Side-chain chemistry at a nanobody interface with a methyltransferase

A surface that mixes charged and nonpolar groups poses a problem for a binder: covering the nonpolar parts also strips water from neighbouring charges, which then need new partners. The target here, a SAM-dependent methyltransferase from a Legionellales bacterium, presents such a surface to a 123-residue nanobody. Nothing is measured in a laboratory: structures and outcomes alike are computed predictions.

Target sequence: MSKFSWGWGHSFKNYLLMFDLQDNELQEPILDVAAGASSFNAEMHGRGYYVVSADPLYALSMPDLKLKIDRMGQTLRQWIEQHKAQFLLRDKAAFEDLIAKQKAMANIFIQDFQEGVYAKRYVADPLPNLSFSHAQYALALCANFLFDGPYAKDMDFQLKAILEMCRVAREVRIFPLLDDSGEVSQHVAPLMAVLQSKNYGVEIREVPFHLQKNGNAMLRVWSNECQL

Starting nanobody: QVKLEESGGGSVQAGGSLRLSCAASGHTSNAWGMGWFRQVPGKEREGVARIFIGNGATWYADSVRDRFTISQDNAKNTVYLQMNSLKLEDTAIYYCTLRAFPSRSSPESIEVWGQGTQVTVSS

The predicted pose of the binder on its target:
């Protein structure tokens, strides 16, 4: 069923590129789903923006959270080393820089977490069951979760997760669309067809973030009701 | 139309407390955020505190963190700013603000401002 998110976190700068976020979009309320140890919430908060992050990871005590983040970082390092052919990394220096940046981002998250929980910016909600009302957010963002890892072969879960994000947000953005093999998930096209049959708008949009060879596009989903 | 009415301003000695209220009326069903800005005459407005109506998430300016608390009354479309340990530099006109999503009757995003309430802190 619902699990802790897959352990890939990203910075504010990466979120801007991964989700093609524009200045006017940053000023509206954003939900970061399965956000893990991303520093996006902390960095947006420092800029005066409204972000809430949802991840079952946030139910852990601070000592257990730090341990989990360290293990997730080790798993990420090993996974990239075993799958280098999927990545646009020139050399070992570029790889080590990526890993160092991931650690720096996780530290920013850790330093913000207790204050953020008190301010209700982090909630321990797992997909596909979010504790928010209809259309509370302008955008829901879902990074590095839906199409790879433990849910990669579970299209029913993927559909339920997308529909739940569409319930709480006016638009959903999902990045990347790759399965564990580094190819676009074969579930993307059938999911788009089902969503269209339910009167959702869908679009695959190329984005300026390009770390994995085939991972330079996001899926947008929006309700035609929320468009007006 | 959405209308905001502030109350609770006034004069207080340094170290004292005040509680501001802001009641929203009209078509508030698309409101997602409320908050407070302040302005010292001759200076630009600055954000003080904001609350996300959806789940109560809060933001505070560094200058007021740990002294001011924003809260909401879910039933009355009202937000409050509890201001404790007031300092001379907190003297300003305080404005309530509201942000809302577009709707069929208001197809553009809206930002509404109150008329402001004076807070004066004396030594």

Numbering runs sequentially along each chain, without an antibody scheme. Initially, binder W32 in CDR1 lies against target E28, P29 and Y50. In CDR2, binder F52 covers target P29, Y50, V52, Q136 and Y137, while binder R50, N55, T58 and W59 hydrogen-bond to the target backbone. In CDR3, binder F101 meets target P29, Q136, Y137, A138 and R170. Each mutant is compared with the parent, the best design up to that point.

(1) The P107T mutant is predicted to bind the target better. Proline at this CDR3 position has no stable contact, whereas threonine rests against target R170. The backbones of binder S103 and R104 also gain hydrogen bonds to that arginine, and binder R99 forms a salt bridge with target E28, although binder F101 loses target Q136. Removing the proline ring may free the loop to settle against these charges. The mutant becomes the parent.

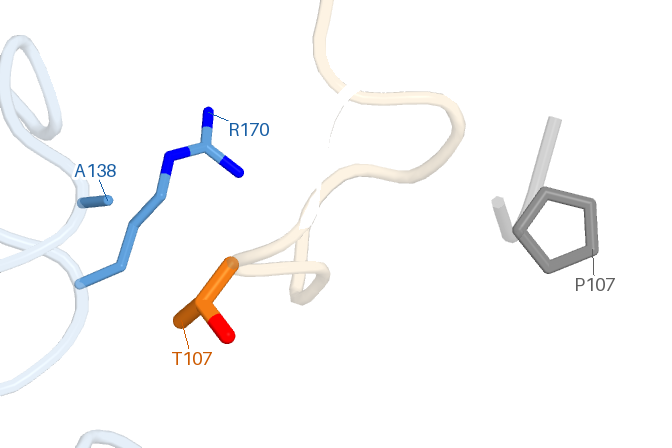
P107T near target A138 and R170, with the old binder laid onto the new pose, the old side chain gray, the new one orange and target residues blue. Here and below, any dashes link polar atoms that lie close in one sampled model; the text follows the consensus of the predictions, so the two can differ.

(2) With F52L applied, predicted binding is enhanced. The smaller CDR2 side chain keeps target P29, Y50 and Y137 but gives up Q136, and binder F101 gains contact with target Y137. An aromatic ring seems unnecessary here if an aliphatic group covers the patch. L52 is carried forward.

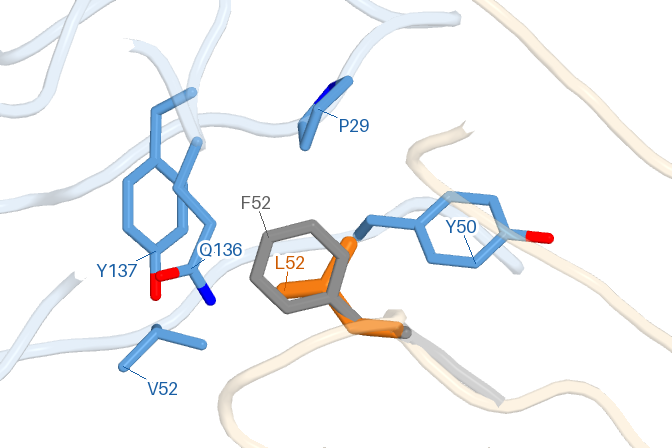
F52L among target P29, Y50, V52, Q136 and Y137.

(3) With F101H in place, the binder is expected to underperform the parent. Histidine hydrogen-bonds to target E28 and R170 and still lies against the latter, but loses phenylalanine's contacts with target P29, Q136, Y137 and A138. Neither the polar bonds nor a new contact between binder R104 and target L228 appears to repay the lost packing. F101 stays.

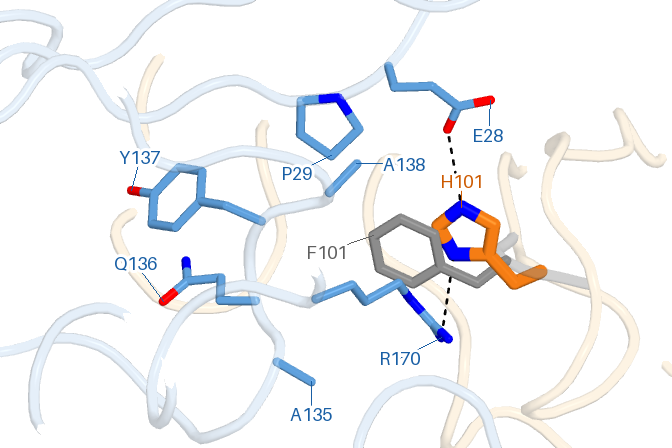
F101H beside target E28, P29, A138 and R170.

(4) The G56S+F101L mutant is predicted to bind far worse. Serine in CDR2, like glycine, only grazes target A119 and K120. Leucine retains target A138 and R170 but loses P29, Q136 and Y137, while binder R50 and W59 lose hydrogen bonds to the target backbone. Reduced packing or the loss of a flexible glycine could be responsible, and neither substitution is kept.

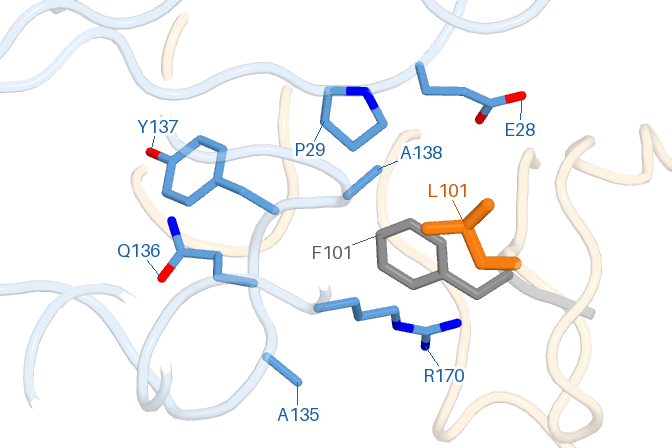
F101L beside target P29, Q136, Y137, A138 and R170.

(5) With R50G+F101S applied, modelled binding is sharply reduced. No reliable pose emerges, so the new contacts are unknown. In the parent, binder R50 contacts and hydrogen-bonds to target G48 and Y50, and binder F101 spans the patch between target P29 and R170. Truncating both plausibly removes support from two loops at once. The parent stands.

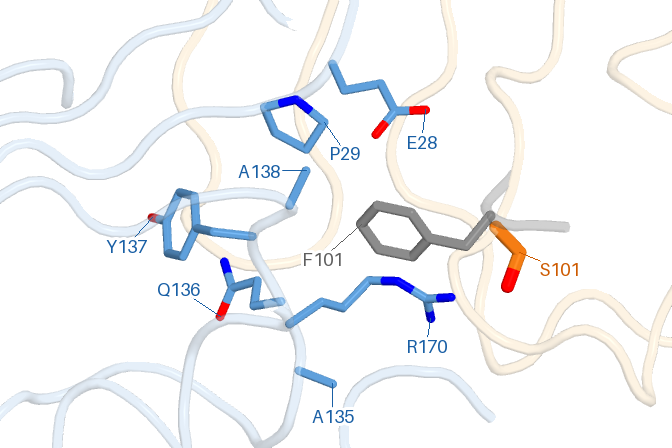
F101S, laid onto the earlier design's pose, near target P29, A138 and R170.

(6) With G54Y in place, the binder is expected to fall far short of the parent. Glycine in CDR2 only brushes target Q136, whereas tyrosine lies against target Q136 and Y137. The added contacts do not explain the decline; the loop may need a backbone conformation that glycine adopts more easily. G54 is retained.

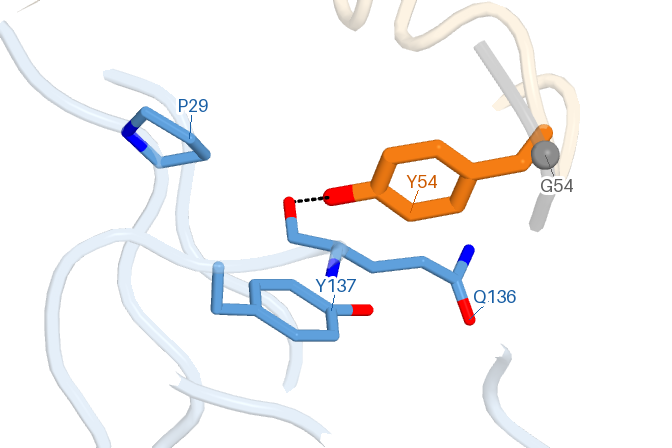
G54Y near target P29, Q136 and Y137.

(7) The G33L+N55Y mutant is predicted to bind better. In CDR1, leucine reaches target Y50, where glycine has no lasting contact. In CDR2, tyrosine preserves asparagine's contact with target F132 and its hydrogen bond to the target K120 backbone, adding packing against target V52 and K120 and a bond from its own backbone to K120. Binder W59 shifts from target H45 to Y49 and Y50, and binder R50 loses its bond to target G48. Broader nonpolar coverage probably helps, though the two contributions cannot be separated. Both are carried forward.

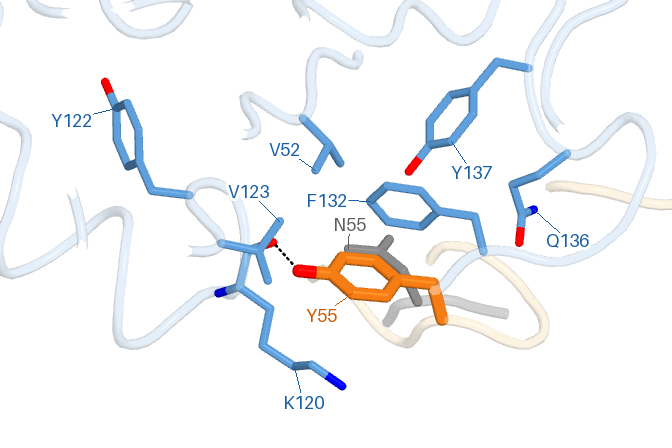
N55Y among target V52, K120, V123 and F132.

(8) With F101M applied, predicted binding is maintained. Methionine touches target P29, A138 and R170, just as phenylalanine does in this parent. Its long, flexible, nonpolar chain reaches the target proline that histidine and leucine miss, suggesting that reach matters more than aromaticity. The parent keeps F101.

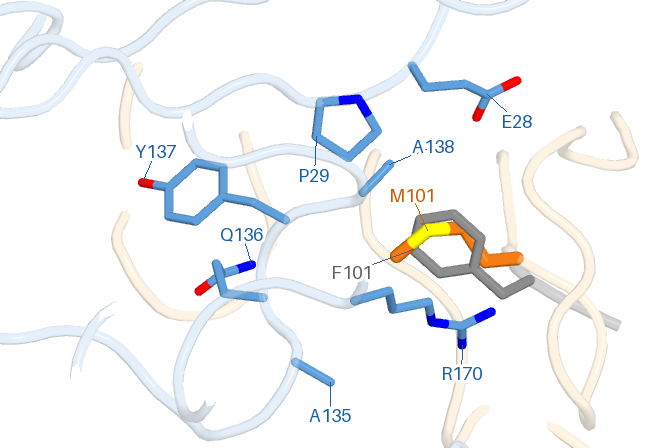
F101M beside target P29, A138 and R170.

(9) With L52P in place, the binder is expected to underperform the parent severely. Leucine rests on target Q136 and Y137, but the mutant cannot be placed with confidence. Proline restricts the backbone and lacks an amide hydrogen, so it may distort CDR2 as well as shorten the side chain. It is discarded.

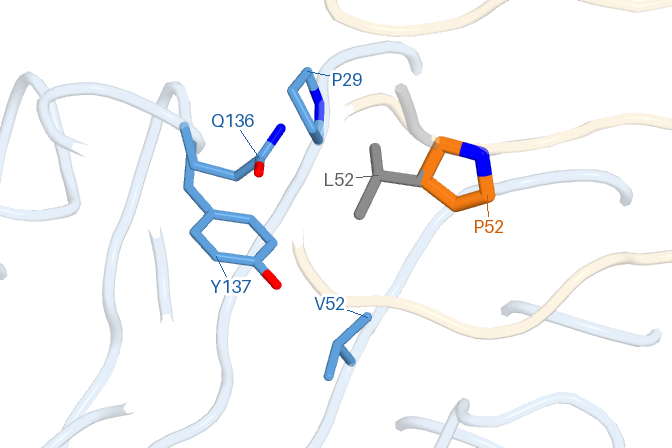
L52P, laid onto the earlier design's pose, near target P29, V52, Q136 and Y137.

(10) The A57E+T107R mutant is predicted to bind much worse. Glutamate in CDR2 keeps alanine's contact with target K120 and adds target V52, without forming a salt bridge. Arginine, replacing a threonine only lightly engaged in this parent, pairs with target E171 but approaches the like charge of target R220. Binder L52 loses target Q136 and Y137, and binder I53 loses its backbone bond to target Q136. Repulsion or a displaced CDR2 may outweigh the new ion pair. Neither substitution is kept.

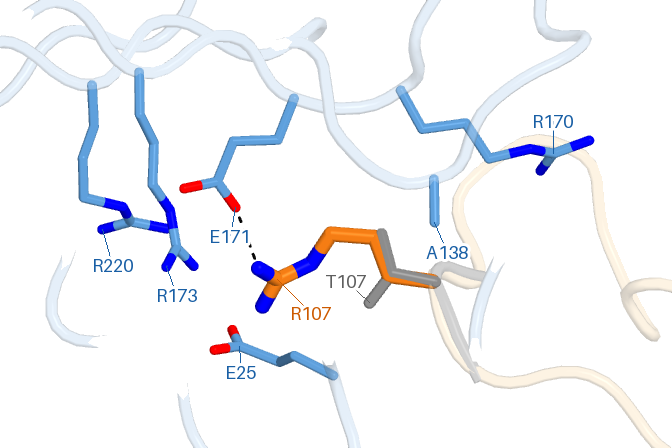
T107R near target R170, E171 and R220.

(11) With Y55F applied, computed binding is about unchanged. Phenylalanine loses the side-chain hydrogen bond to the target K120 backbone, but still covers target V52, K120 and F132 and adds V123. The ring therefore seems more important than the hydroxyl. Y55 remains in the parent.

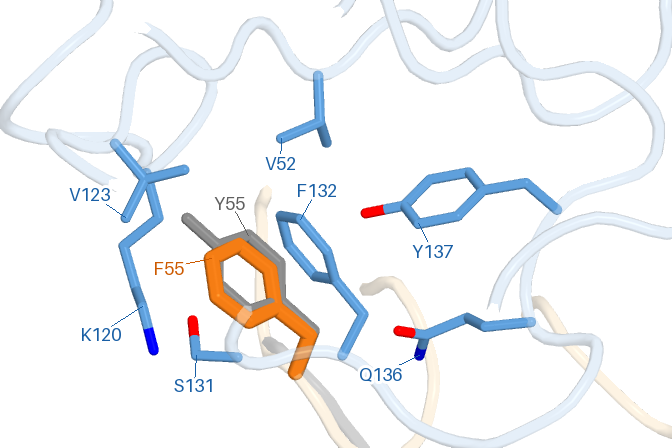
Y55F among target V52, K120, V123 and F132.

(12) With L52N+S105L in place, the binder is expected to trail the parent by a wide margin. Its pose is too uncertain to assign contacts. Asparagine puts a polar amide where leucine meets target Q136 and Y137, while the new CDR3 leucine adds bulk where serine skims target R170 and Q227. Burying the amide could be costly, but either change may contribute, and both are dropped.

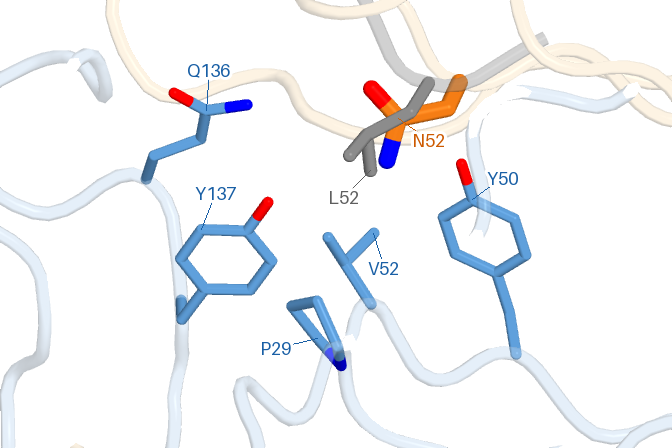
L52N near target P29, Y50, V52, Q136 and Y137.

(13) The N30E+S103E mutant is predicted to bind about as well as the parent. In CDR1, E30 turns a marginal contact with target R170 into a salt bridge, while in CDR3, E103 loses serine's backbone hydrogen bond to the same arginine. Binder E108 gains contact with target N24, and binder R99 loses a bond to target Q27. Gains and losses may cancel, and the parent is unchanged.

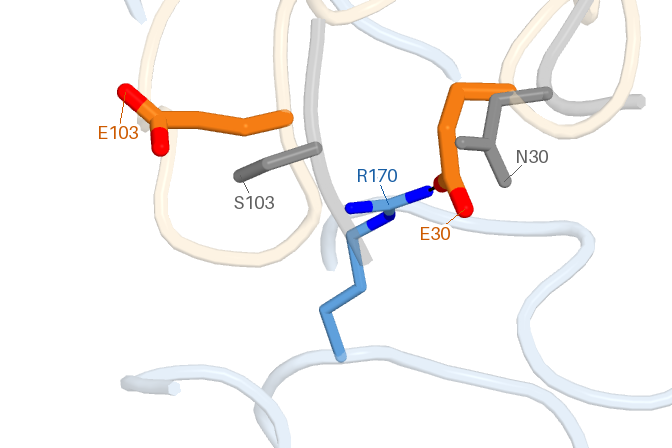
N30E+S103E around target R170.

(14) With L52M+P102L applied, predicted binding is enhanced. Methionine meets target Q136 and Y137 as leucine does, and neither residue at CDR3 position 102 touches the target consistently. Binder T107 gains contact with target A138, while binder R99 loses its bond to target Q27. These small shifts leave the gain largely unexplained; a more adaptable side chain or a less constrained loop could account for it. Both substitutions pass into the parent.

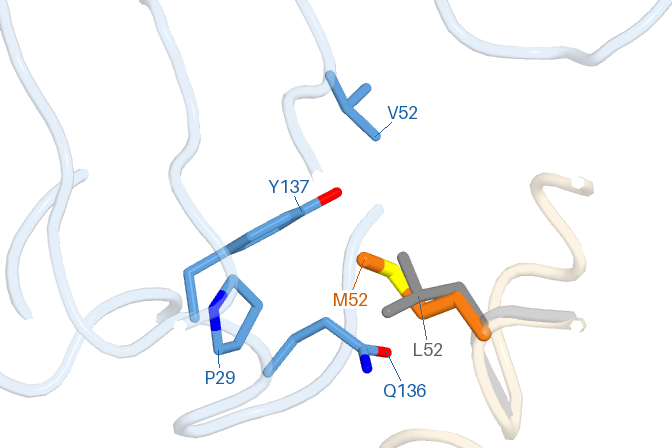
L52M near target P29, V52, Q136 and Y137.

(15) With Y55N+R99P in place, the binder is expected to perform far below the parent. No dependable pose is obtained. The substitutions remove the ring that covers target V52, K120 and F132 and the CDR3 charge that pairs with target E28. Because earlier designs dock with N55, suspicion falls on the proline, although its effect is not isolated. The parent is retained.

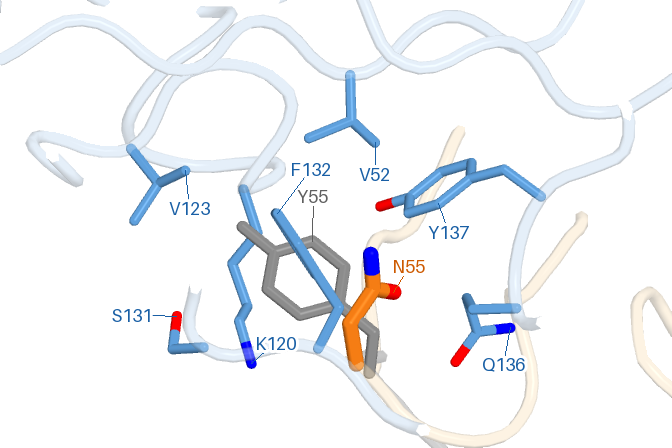
Y55N, laid onto the earlier design's pose, near target V52, K120 and F132.

(16) The T107V+S109N mutant is predicted to bind worse. Valine, similar in shape to threonine, preserves the contacts with target A138 and R170. Asparagine, further along CDR3, loses serine's backbone and side-chain hydrogen bonds to target E28, and binder R99 loses its salt bridge there. New bonds from binder R99 and S105 to the backbones of target Q27 and C226 apparently fail to compensate. The disrupted polar network is a likely cause, though either substitution could trigger it. Neither is adopted.

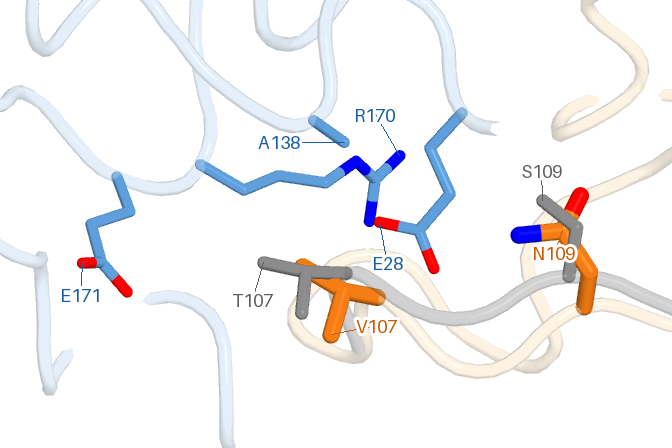
T107V+S109N near target E28, A138, R170 and E171.

The best design overall is mutant 14, which differs from the start by G33L+F52M+N55Y+P102L+P107T. Its interface is modelled with confidence, and it is predicted to bind far better than the starting nanobody.

Final sequence: QVKLEESGGGSVQAGGSLRLSCAASGHTSNAWLMGWFRQVPGKEREGVARIMIGYGATWYADSVRDRFTISQDNAKNTVYLQMNSLKLEDTAIYYCTLRAFLSRSSTESIEVWGQGTQVTVSS

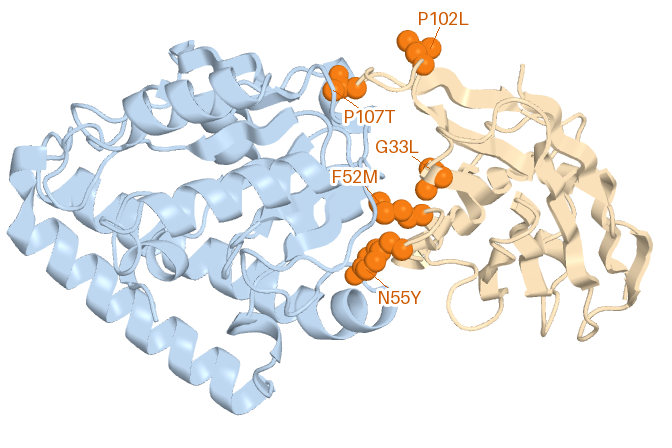
The final complex, with the target pale blue, the binder pale orange and side chains that differ from the start as orange spheres.

Against this target, the predictions favor nonpolar packing bordered by well-placed hydrogen bonds. Binder W32, L33, R50 and W59 gather around target Y50. Binder position 52 suits leucine or methionine against target Q136 and Y137, position 55 suits an aromatic ring over target V52, K120 and F132, and position 101 suits phenylalanine or methionine reaching target P29, A138 and R170. At the polar edge, the favored arrangement has binder R99 and S109 holding target E28, with the CDR3 backbone and a compact T107 engaging target R170.

The predictions disfavor tyrosine in place of binder G54, proline at 52 and histidine at 101. Less certainly, because the evidence comes from paired substitutions, they also argue against a polar residue at binder position 52, truncation at 50 and 101, proline at 99, and added charges at 57 and 107. An extra contact or salt bridge appears to be worth little when it displaces packing or hydrogen bonds already in place.